The target is the molybdopterin synthase sulfur carrier subunit from Leeuwenhoekiella.

Target sequence: MLIRPKLWLKYKRLFNMEVTLKYFGQLVDVMGSHEEIRSIKAQNTQELLEHLQAQYAISHIPFQLAINQKLVDAEENVKLNEGDVVALLPPYAGG

Starting minibinder sequence: SDYLNPDLPFGERQERRRVHFQGRVYRMIRRGASEAELDRLFRRFQAVLARIRREELARRAAQ

In silico complex, binder last:
């Protein structure tokens, strides 16, 4: 019987969790939308931030994260779960 | 499998669809499917999941 465990692992690893990303302020223009559902390999907020900052021209834009409407401290590394809603919140200048 | 249960939240339904697709890939591997066949199936599954994501965003925007 042919046993192909490396091939199975290849395809198993290609199925990623999905999260909703919500963009605010100047991030909307950079990202091109207010919201997307994204397939991600990141398992936590630090990995997600590293991926976004590497892929998009946002490394110079400060922002906070909120997961399911709860703000995440910048130093925290919070686990991401399937279906999480992650808001990217730049600082607001009072008008 | 109840991954099509409309009472589940979208994220849970999508997760169950992915698990179901993974099972189909596993069974094709055991059947001896070629890597080309597996790649075609995988691309098809990813396209289905992507379409469903787009439809969900459209539904949310219409609310």
């Amino acid at each position: 019987m042919l046993i192909r465990p490396k091939l199975w692992l290849k395809y198993k690893r290609l199925f990623n969790m999905e999260v909703t990303l919500k963009y605010f302020g100047q991030l909307v223009d950079v990202m091109g939308s207010h919201e997307e559902i994204r397939s991600i390999k990141a398992q936590n907020t630090q990995e997600l931030l590293e991926h976004l900052q590497a892929q998009y021209a946002i490394s110079h834009i400060p922002f906070q994260l909120a997961i399911n409407q709860k703000l995440v401290d910048a130093e925290e590394n919070v686990k991401l779960n399937e279906g999480d809603v992650v808001a990217l919140l730049p600082p607001y200048a009072g008008g | 499998s109840d991954y099509l249960n409309p009472d589940l939240p979208f994220g849970e339904r999508q997760e169950r669809r992915r698990v179901h697709f993974q099972g189909r890939v596993y069974r094709m591997i055991r059947r001896g499917a070629s890597e080309a066949e597996l790649d075609r199936l995988f691309r098809r599954f990813q396209a289905v999941l992507a379409r469903i994501r787009r439809e969900e965003l459209a539904r949310r925007a219409a609310q």

All structures and outcomes described here are computed, and none has been confirmed by experiment.

## Round 1: Glu15Arg

Glu15Arg, in the binder's first helix, leaves predicted affinity essentially unchanged. The glutamate rests against target Glu82, whereas the arginine only grazes it, which may be why the complementary charge brings no benefit. Binder Gln14 also trades target Glu18 for Glu82. The starting design remains the running best.

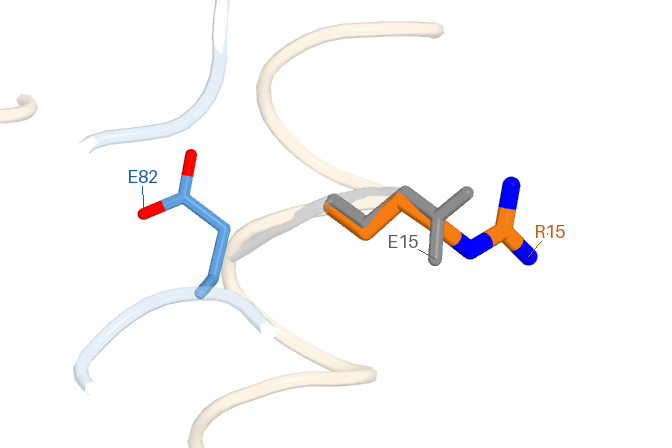
Glu15Arg beside target Glu82, with the old side chain in gray, the new one in orange and the target in blue. Each close-up shows one of several predicted models, with close polar atoms joined by dashes; the text goes by what most predictions agree on, which may be fewer bonds.

## Round 2: Ala33Ile and Phe42Trp

With Ala33Ile in the binder's loop and Phe42Trp in its second helix, computed binding goes down. Originally, the Ala33 backbone hydrogen-bonds to target Arg4, and Phe42 lies against target Tyr11, Leu14 and Phe15. Both replacements add bulk, but the variant cannot be placed reliably and their effects cannot be separated.

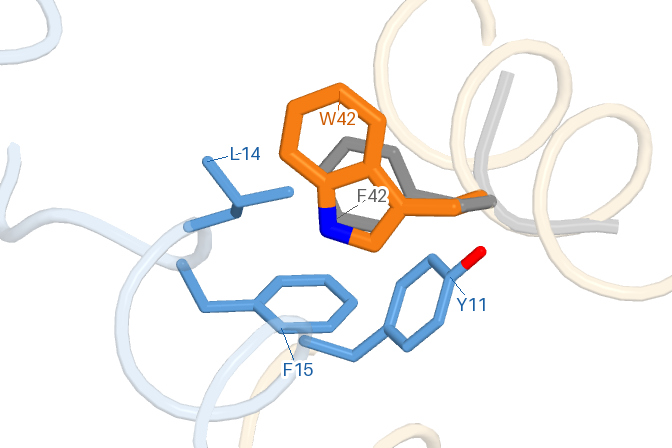
Phe42Trp overlaid on the earlier pose, with target Tyr11, Leu14 and Phe15.

## Round 3: Leu38Tyr

The second-helix mutation Leu38Tyr is computed to be unfavorable. Leucine contacts target Leu7 and Tyr11, and a larger aromatic ring may not fit beside them, although no dependable model of the new complex confirms this.

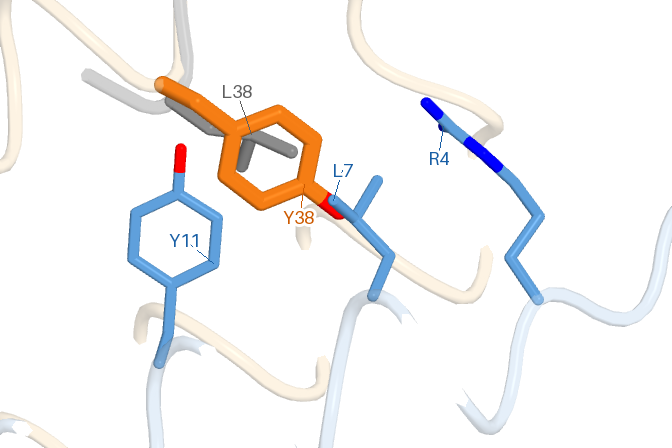
Leu38Tyr superposed on the earlier pose, near target Arg4, Leu7 and Tyr11.

## Round 4: Tyr26Val

Predicted affinity is much lower with Tyr26Val, in the first helix. The tyrosine lies against target Trp8, and a short, branched valine probably cannot reproduce this contact between aromatic residues. Where the variant sits is uncertain.

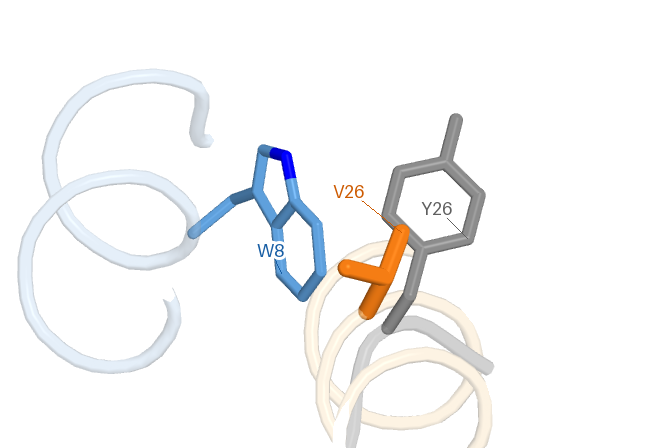
Tyr26Val set into the earlier pose beside target Trp8.

## Round 5: Phe42Met

Phe42Met is predicted to boost binding. Methionine keeps the ring's partners, target Tyr11, Leu14 and Phe15, and its flexible chain may conform to them better. Binder Gln46 gains a hydrogen bond to the backbone of target Leu14, while binder Asp39 loses its backbone hydrogen bond to target Tyr11. This variant becomes the running best.

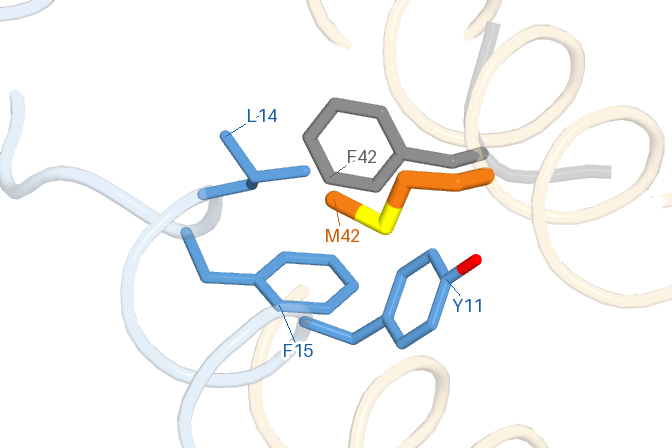
Phe42Met among target Tyr11, Leu14 and Phe15.

## Round 6: Phe10Leu and Arg30Glu

The first-helix pair Phe10Leu and Arg30Glu is strongly disfavored by the calculation. In the running best, Phe10 contacts target Ile37, while Arg30 just brushes target Met1 and Ile3. The lost ring, the reversed charge or both could be responsible, and the variant's uncertain placement does not settle the question.

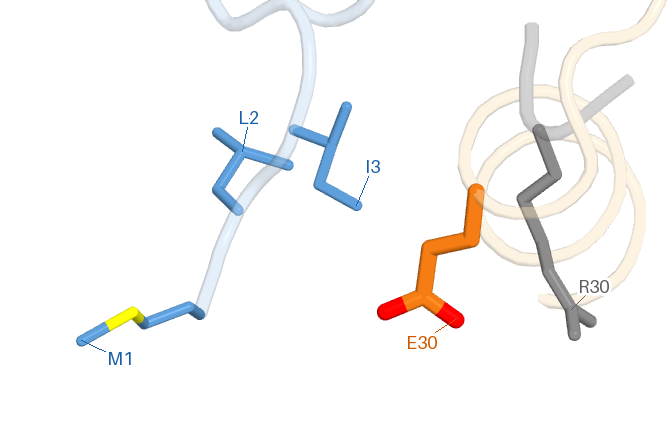
Arg30Glu near target Met1, Leu2 and Ile3.

## Round 7: Glu56Ser

Computed binding goes down sharply with Glu56Ser, late in the second helix. Despite its charge, the glutamate leans on target Ile37, presumably through its methylene groups. Serine may be too short to do likewise, though its contacts cannot be assigned reliably.

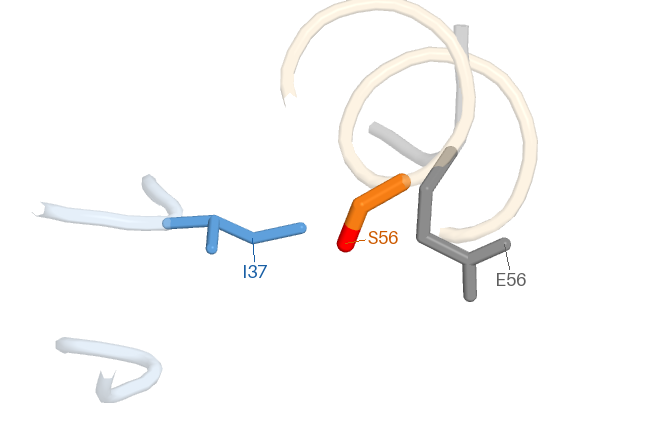
Glu56Ser overlaid on the earlier pose, next to target Ile37.

## Round 8: Tyr26His and Leu38Tyr

Combining Tyr26His with Leu38Tyr is predicted to diminish binding greatly. Beforehand, Tyr26 touches target Ile3 and Trp8, and Leu38 touches target Leu7 and Tyr11; afterwards, no convincing complex emerges. Leu38Tyr is already unfavorable alone in the starting design, so the histidine's share is unknown.

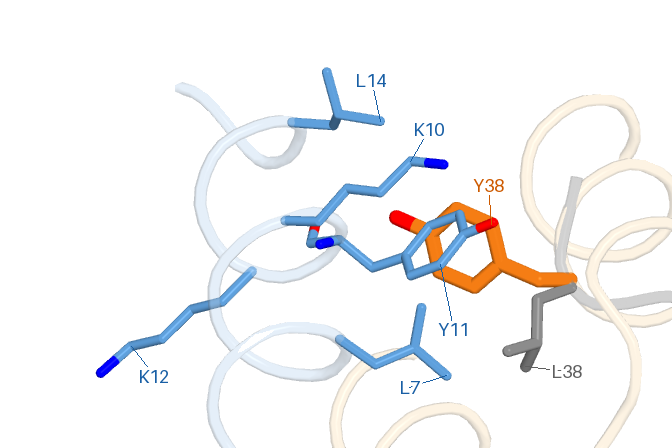
Leu38Tyr on the earlier pose, with target Leu7, Lys10, Tyr11, Lys12 and Leu14.

## Round 9: Leu57Phe

Leu57Phe, in the second helix, is computed to be highly unfavorable. Leucine lies along a target strand at Glu35, Glu36 and Ile37. The variant's orientation is unresolved, but since both side chains are hydrophobic, size or shape is the likelier difficulty.

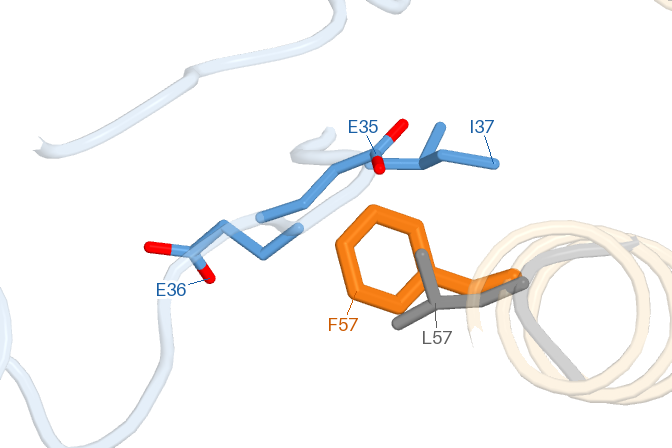
Leu57Phe superposed on the earlier pose, along target Glu35, Glu36 and Ile37.

## Round 10: Gln14Tyr

With Gln14Tyr in the first helix, predicted affinity is far lower. Glutamine both touches and hydrogen-bonds to target Glu18. Tyrosine can also donate a hydrogen bond, but its long, rigid ring may misplace the donor. No trustworthy pose is available to check this.

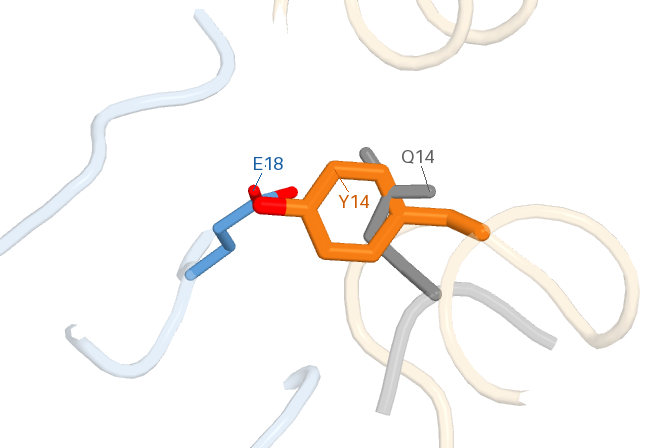
Gln14Tyr set into the earlier pose beside target Glu18.

## Round 11: Gln46Trp

The calculation strongly disfavors Gln46Trp, in the second helix. Like glutamine, tryptophan hydrogen-bonds to the backbone of target Leu14, and it adds packing against that residue. These contacts do not explain the decline, and they show that an added contact need not improve a design.

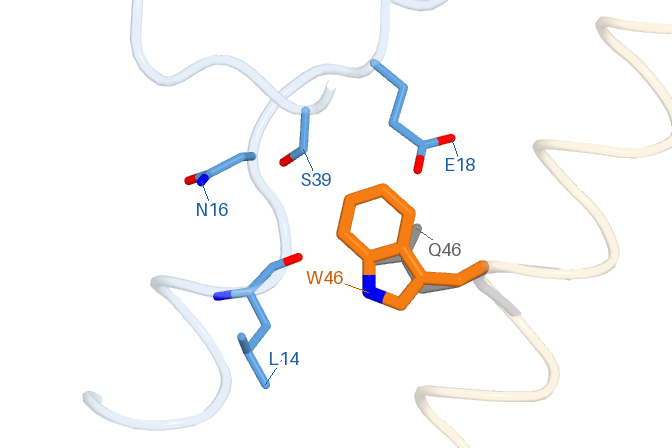
Gln46Trp with target Leu14, Asn16, Glu18 and Ser39.

## Round 12: Tyr26Trp

Computed binding goes down steeply with Tyr26Trp. The larger ring still meets target Ile3 and Trp8, while the distant binder Arg60 loses contact with target Ile37. A small shift of the whole binder is conceivable, but the contacts hardly account for so large an effect.

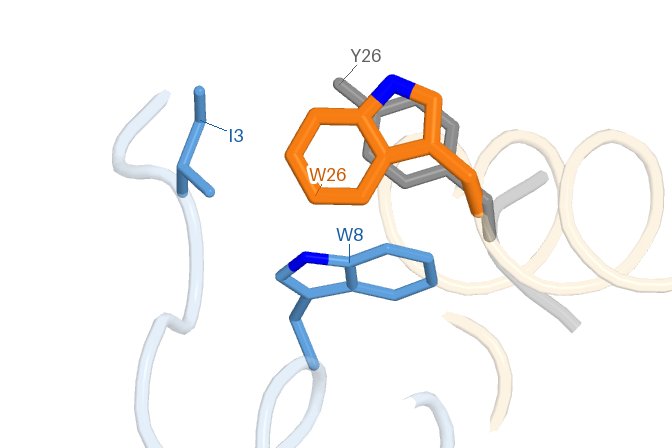
Tyr26Trp against target Ile3 and Trp8.

## Round 13: Ile29Met

Ile29Met, near the end of the first helix, is predicted to diminish binding severely. Isoleucine nestles against target Leu7 and Trp8, and its backbone hydrogen-bonds to target Arg4. The methionine variant has no well-defined placement; the compact, branched shape may matter here.

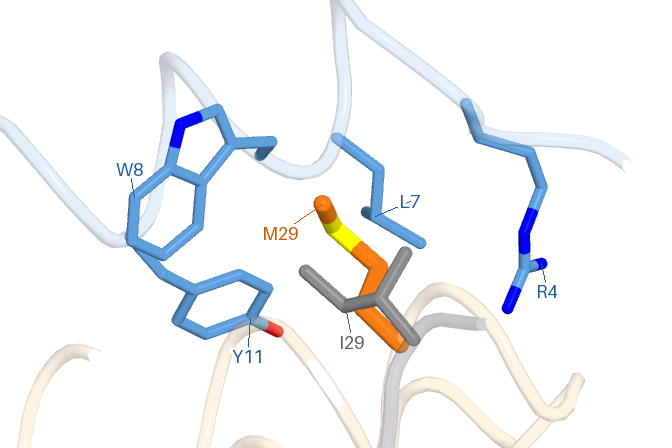
Ile29Met overlaid on the earlier pose, with target Arg4, Leu7, Trp8 and Tyr11.

## Round 14: Glu35Ser

Predicted affinity is much lower after Glu35Ser, early in the binder's second helix. The glutamate forms a salt bridge with target Lys10, touches target Leu7 and makes a backbone hydrogen bond to target Tyr11. Serine's contacts are uncertain, but its lack of charge and reach plausibly explains the loss.

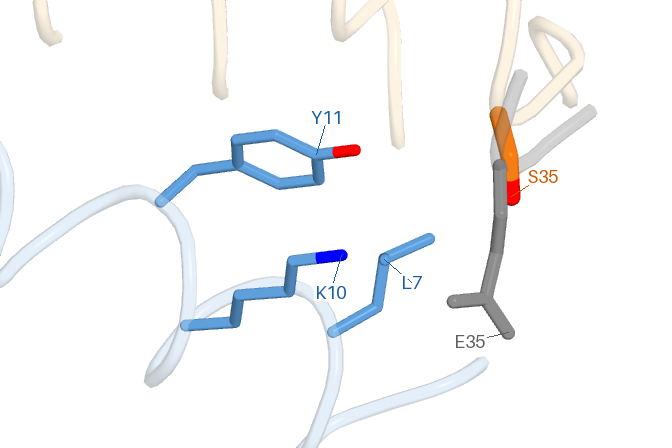
Binder Glu35Ser near target Leu7, Lys10 and Tyr11.

## Round 15: Arg18Met

The first-helix mutation Arg18Met is computed to be very unfavorable. Arginine forms salt bridges with target Glu18 and Glu82, lies against target Phe15 and Asn16, and hydrogen-bonds to the latter's backbone. Methionine could mimic only the nonpolar part, which may be why the variant finds no clear binding mode.

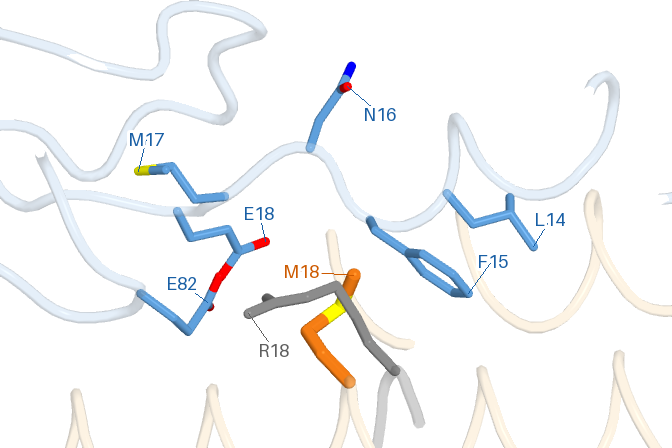
Arg18Met with target residues Leu14 through Glu18, and Glu82.

## Round 16: Leu38Ile and Gln46Lys

Together, Leu38Ile and Gln46Lys are heavily disfavored by the calculation. Isoleucine alters the branching of a side chain that meets target Leu7 and Tyr11, and lysine replaces a hydrogen-bond partner of the target Leu14 backbone. The new contacts are unresolved, and neither mutation can be singled out. The running best still carries only Phe42Met.

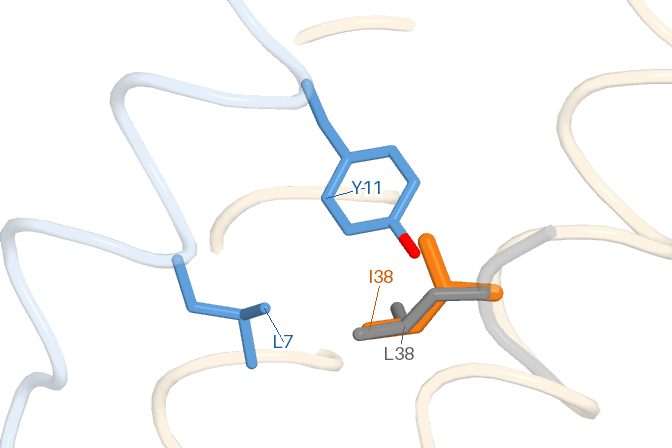
Leu38Ile superposed on the earlier pose, beside target Leu7 and Tyr11.

## Round 17: Phe10Tyr and Phe45Tyr

With Phe10Tyr and Phe45Tyr, one in each helix, computed binding goes up. The rings keep their respective partners, target Ile37 and Phe15. Binder Gln14 gains contact with target Glu82, while binder Gln14, Arg18 and Gln46 lose hydrogen bonds. The hydroxyls may suit partly exposed positions, but the contacts offer no clear explanation, and neither mutation can be credited alone. Both enter the running best.

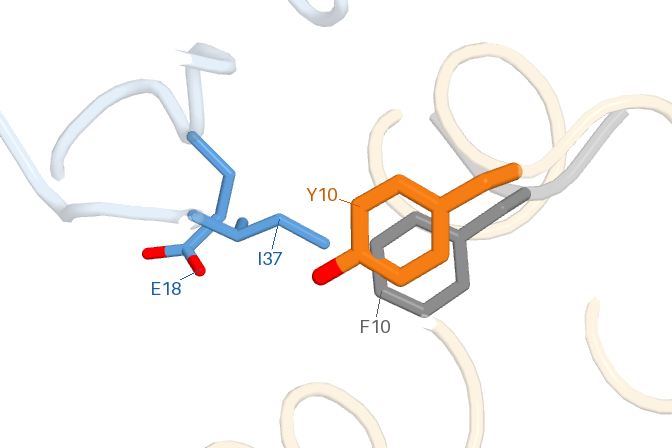
Phe10Tyr beside target Glu18 and Ile37.

## Round 18: Leu38Ala

Predicted affinity is higher with Leu38Ala. Alanine gives up target Leu7 but still touches target Tyr11. Elsewhere, binder Tyr10 gains a hydrogen bond to target Glu18, binder Arg18 and Gln22 gain contacts with target Asn16 and Trp8 respectively, and binder Gln14 leaves target Glu82. The smaller side chain may let the helices settle more snugly, and it is carried forward.

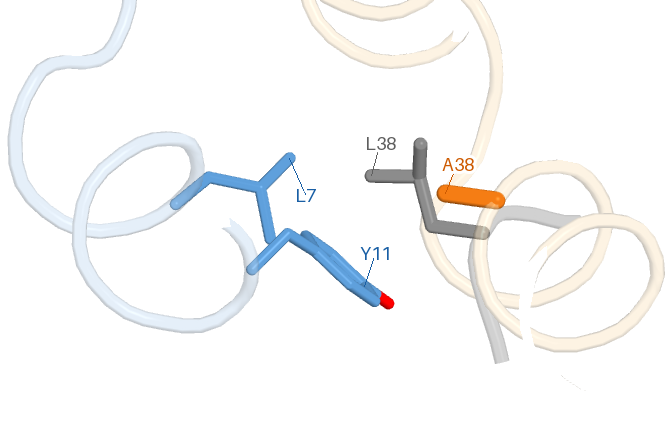
Leu38Ala with target Leu7 and Tyr11.

## The final design and the target's preferences

The best design overall carries Phe10Tyr, Leu38Ala, Phe42Met and Phe45Tyr, and its predicted affinity is far higher than that of the start.

Final sequence: SDYLNPDLPYGERQERRRVHFQGRVYRMIRRGASEAEADRLMRRYQAVLARIRREELARRAAQ

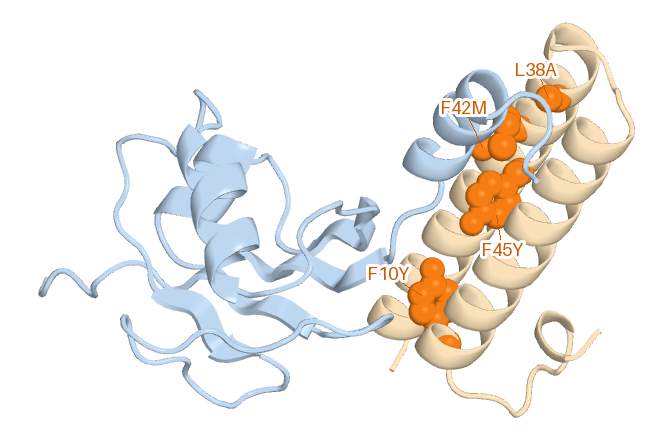
The final complex, with the target in pale blue, the binder in pale orange and the mutated side chains as orange spheres.

In this confidently modelled complex, the binder covers a hydrophobic target surface formed by Leu7, Trp8, Tyr11, Leu14 and Phe15. Here the predictions favor a binder with tyrosine at 26, branched isoleucine at 29, small alanine at 38 and flexible methionine at 42, alongside Phe21, Gln22 and Val25. Around target Ile37, they favor keeping binder Glu56 and Leu57. Tyrosines at binder positions 10 and 45, one on each patch, are favored as a pair.

The predictions also favor complementary polar groups: binder Arg18 facing target Glu82, binder Glu35 facing target Lys10, and binder Gln14 facing target Glu18. Binder Asp39, Arg53 and Arg60 form modelled salt bridges with target Lys10, Glu18 and Glu35 respectively, although no round tests them.

The calculations argue against large rings at binder positions 14, 38, 46 and 57, valine or tryptophan at 26, methionine at 18 or 29, and serine at 35 or 56. On this target they favor closely matched shape and preserved charge pairs over added bulk.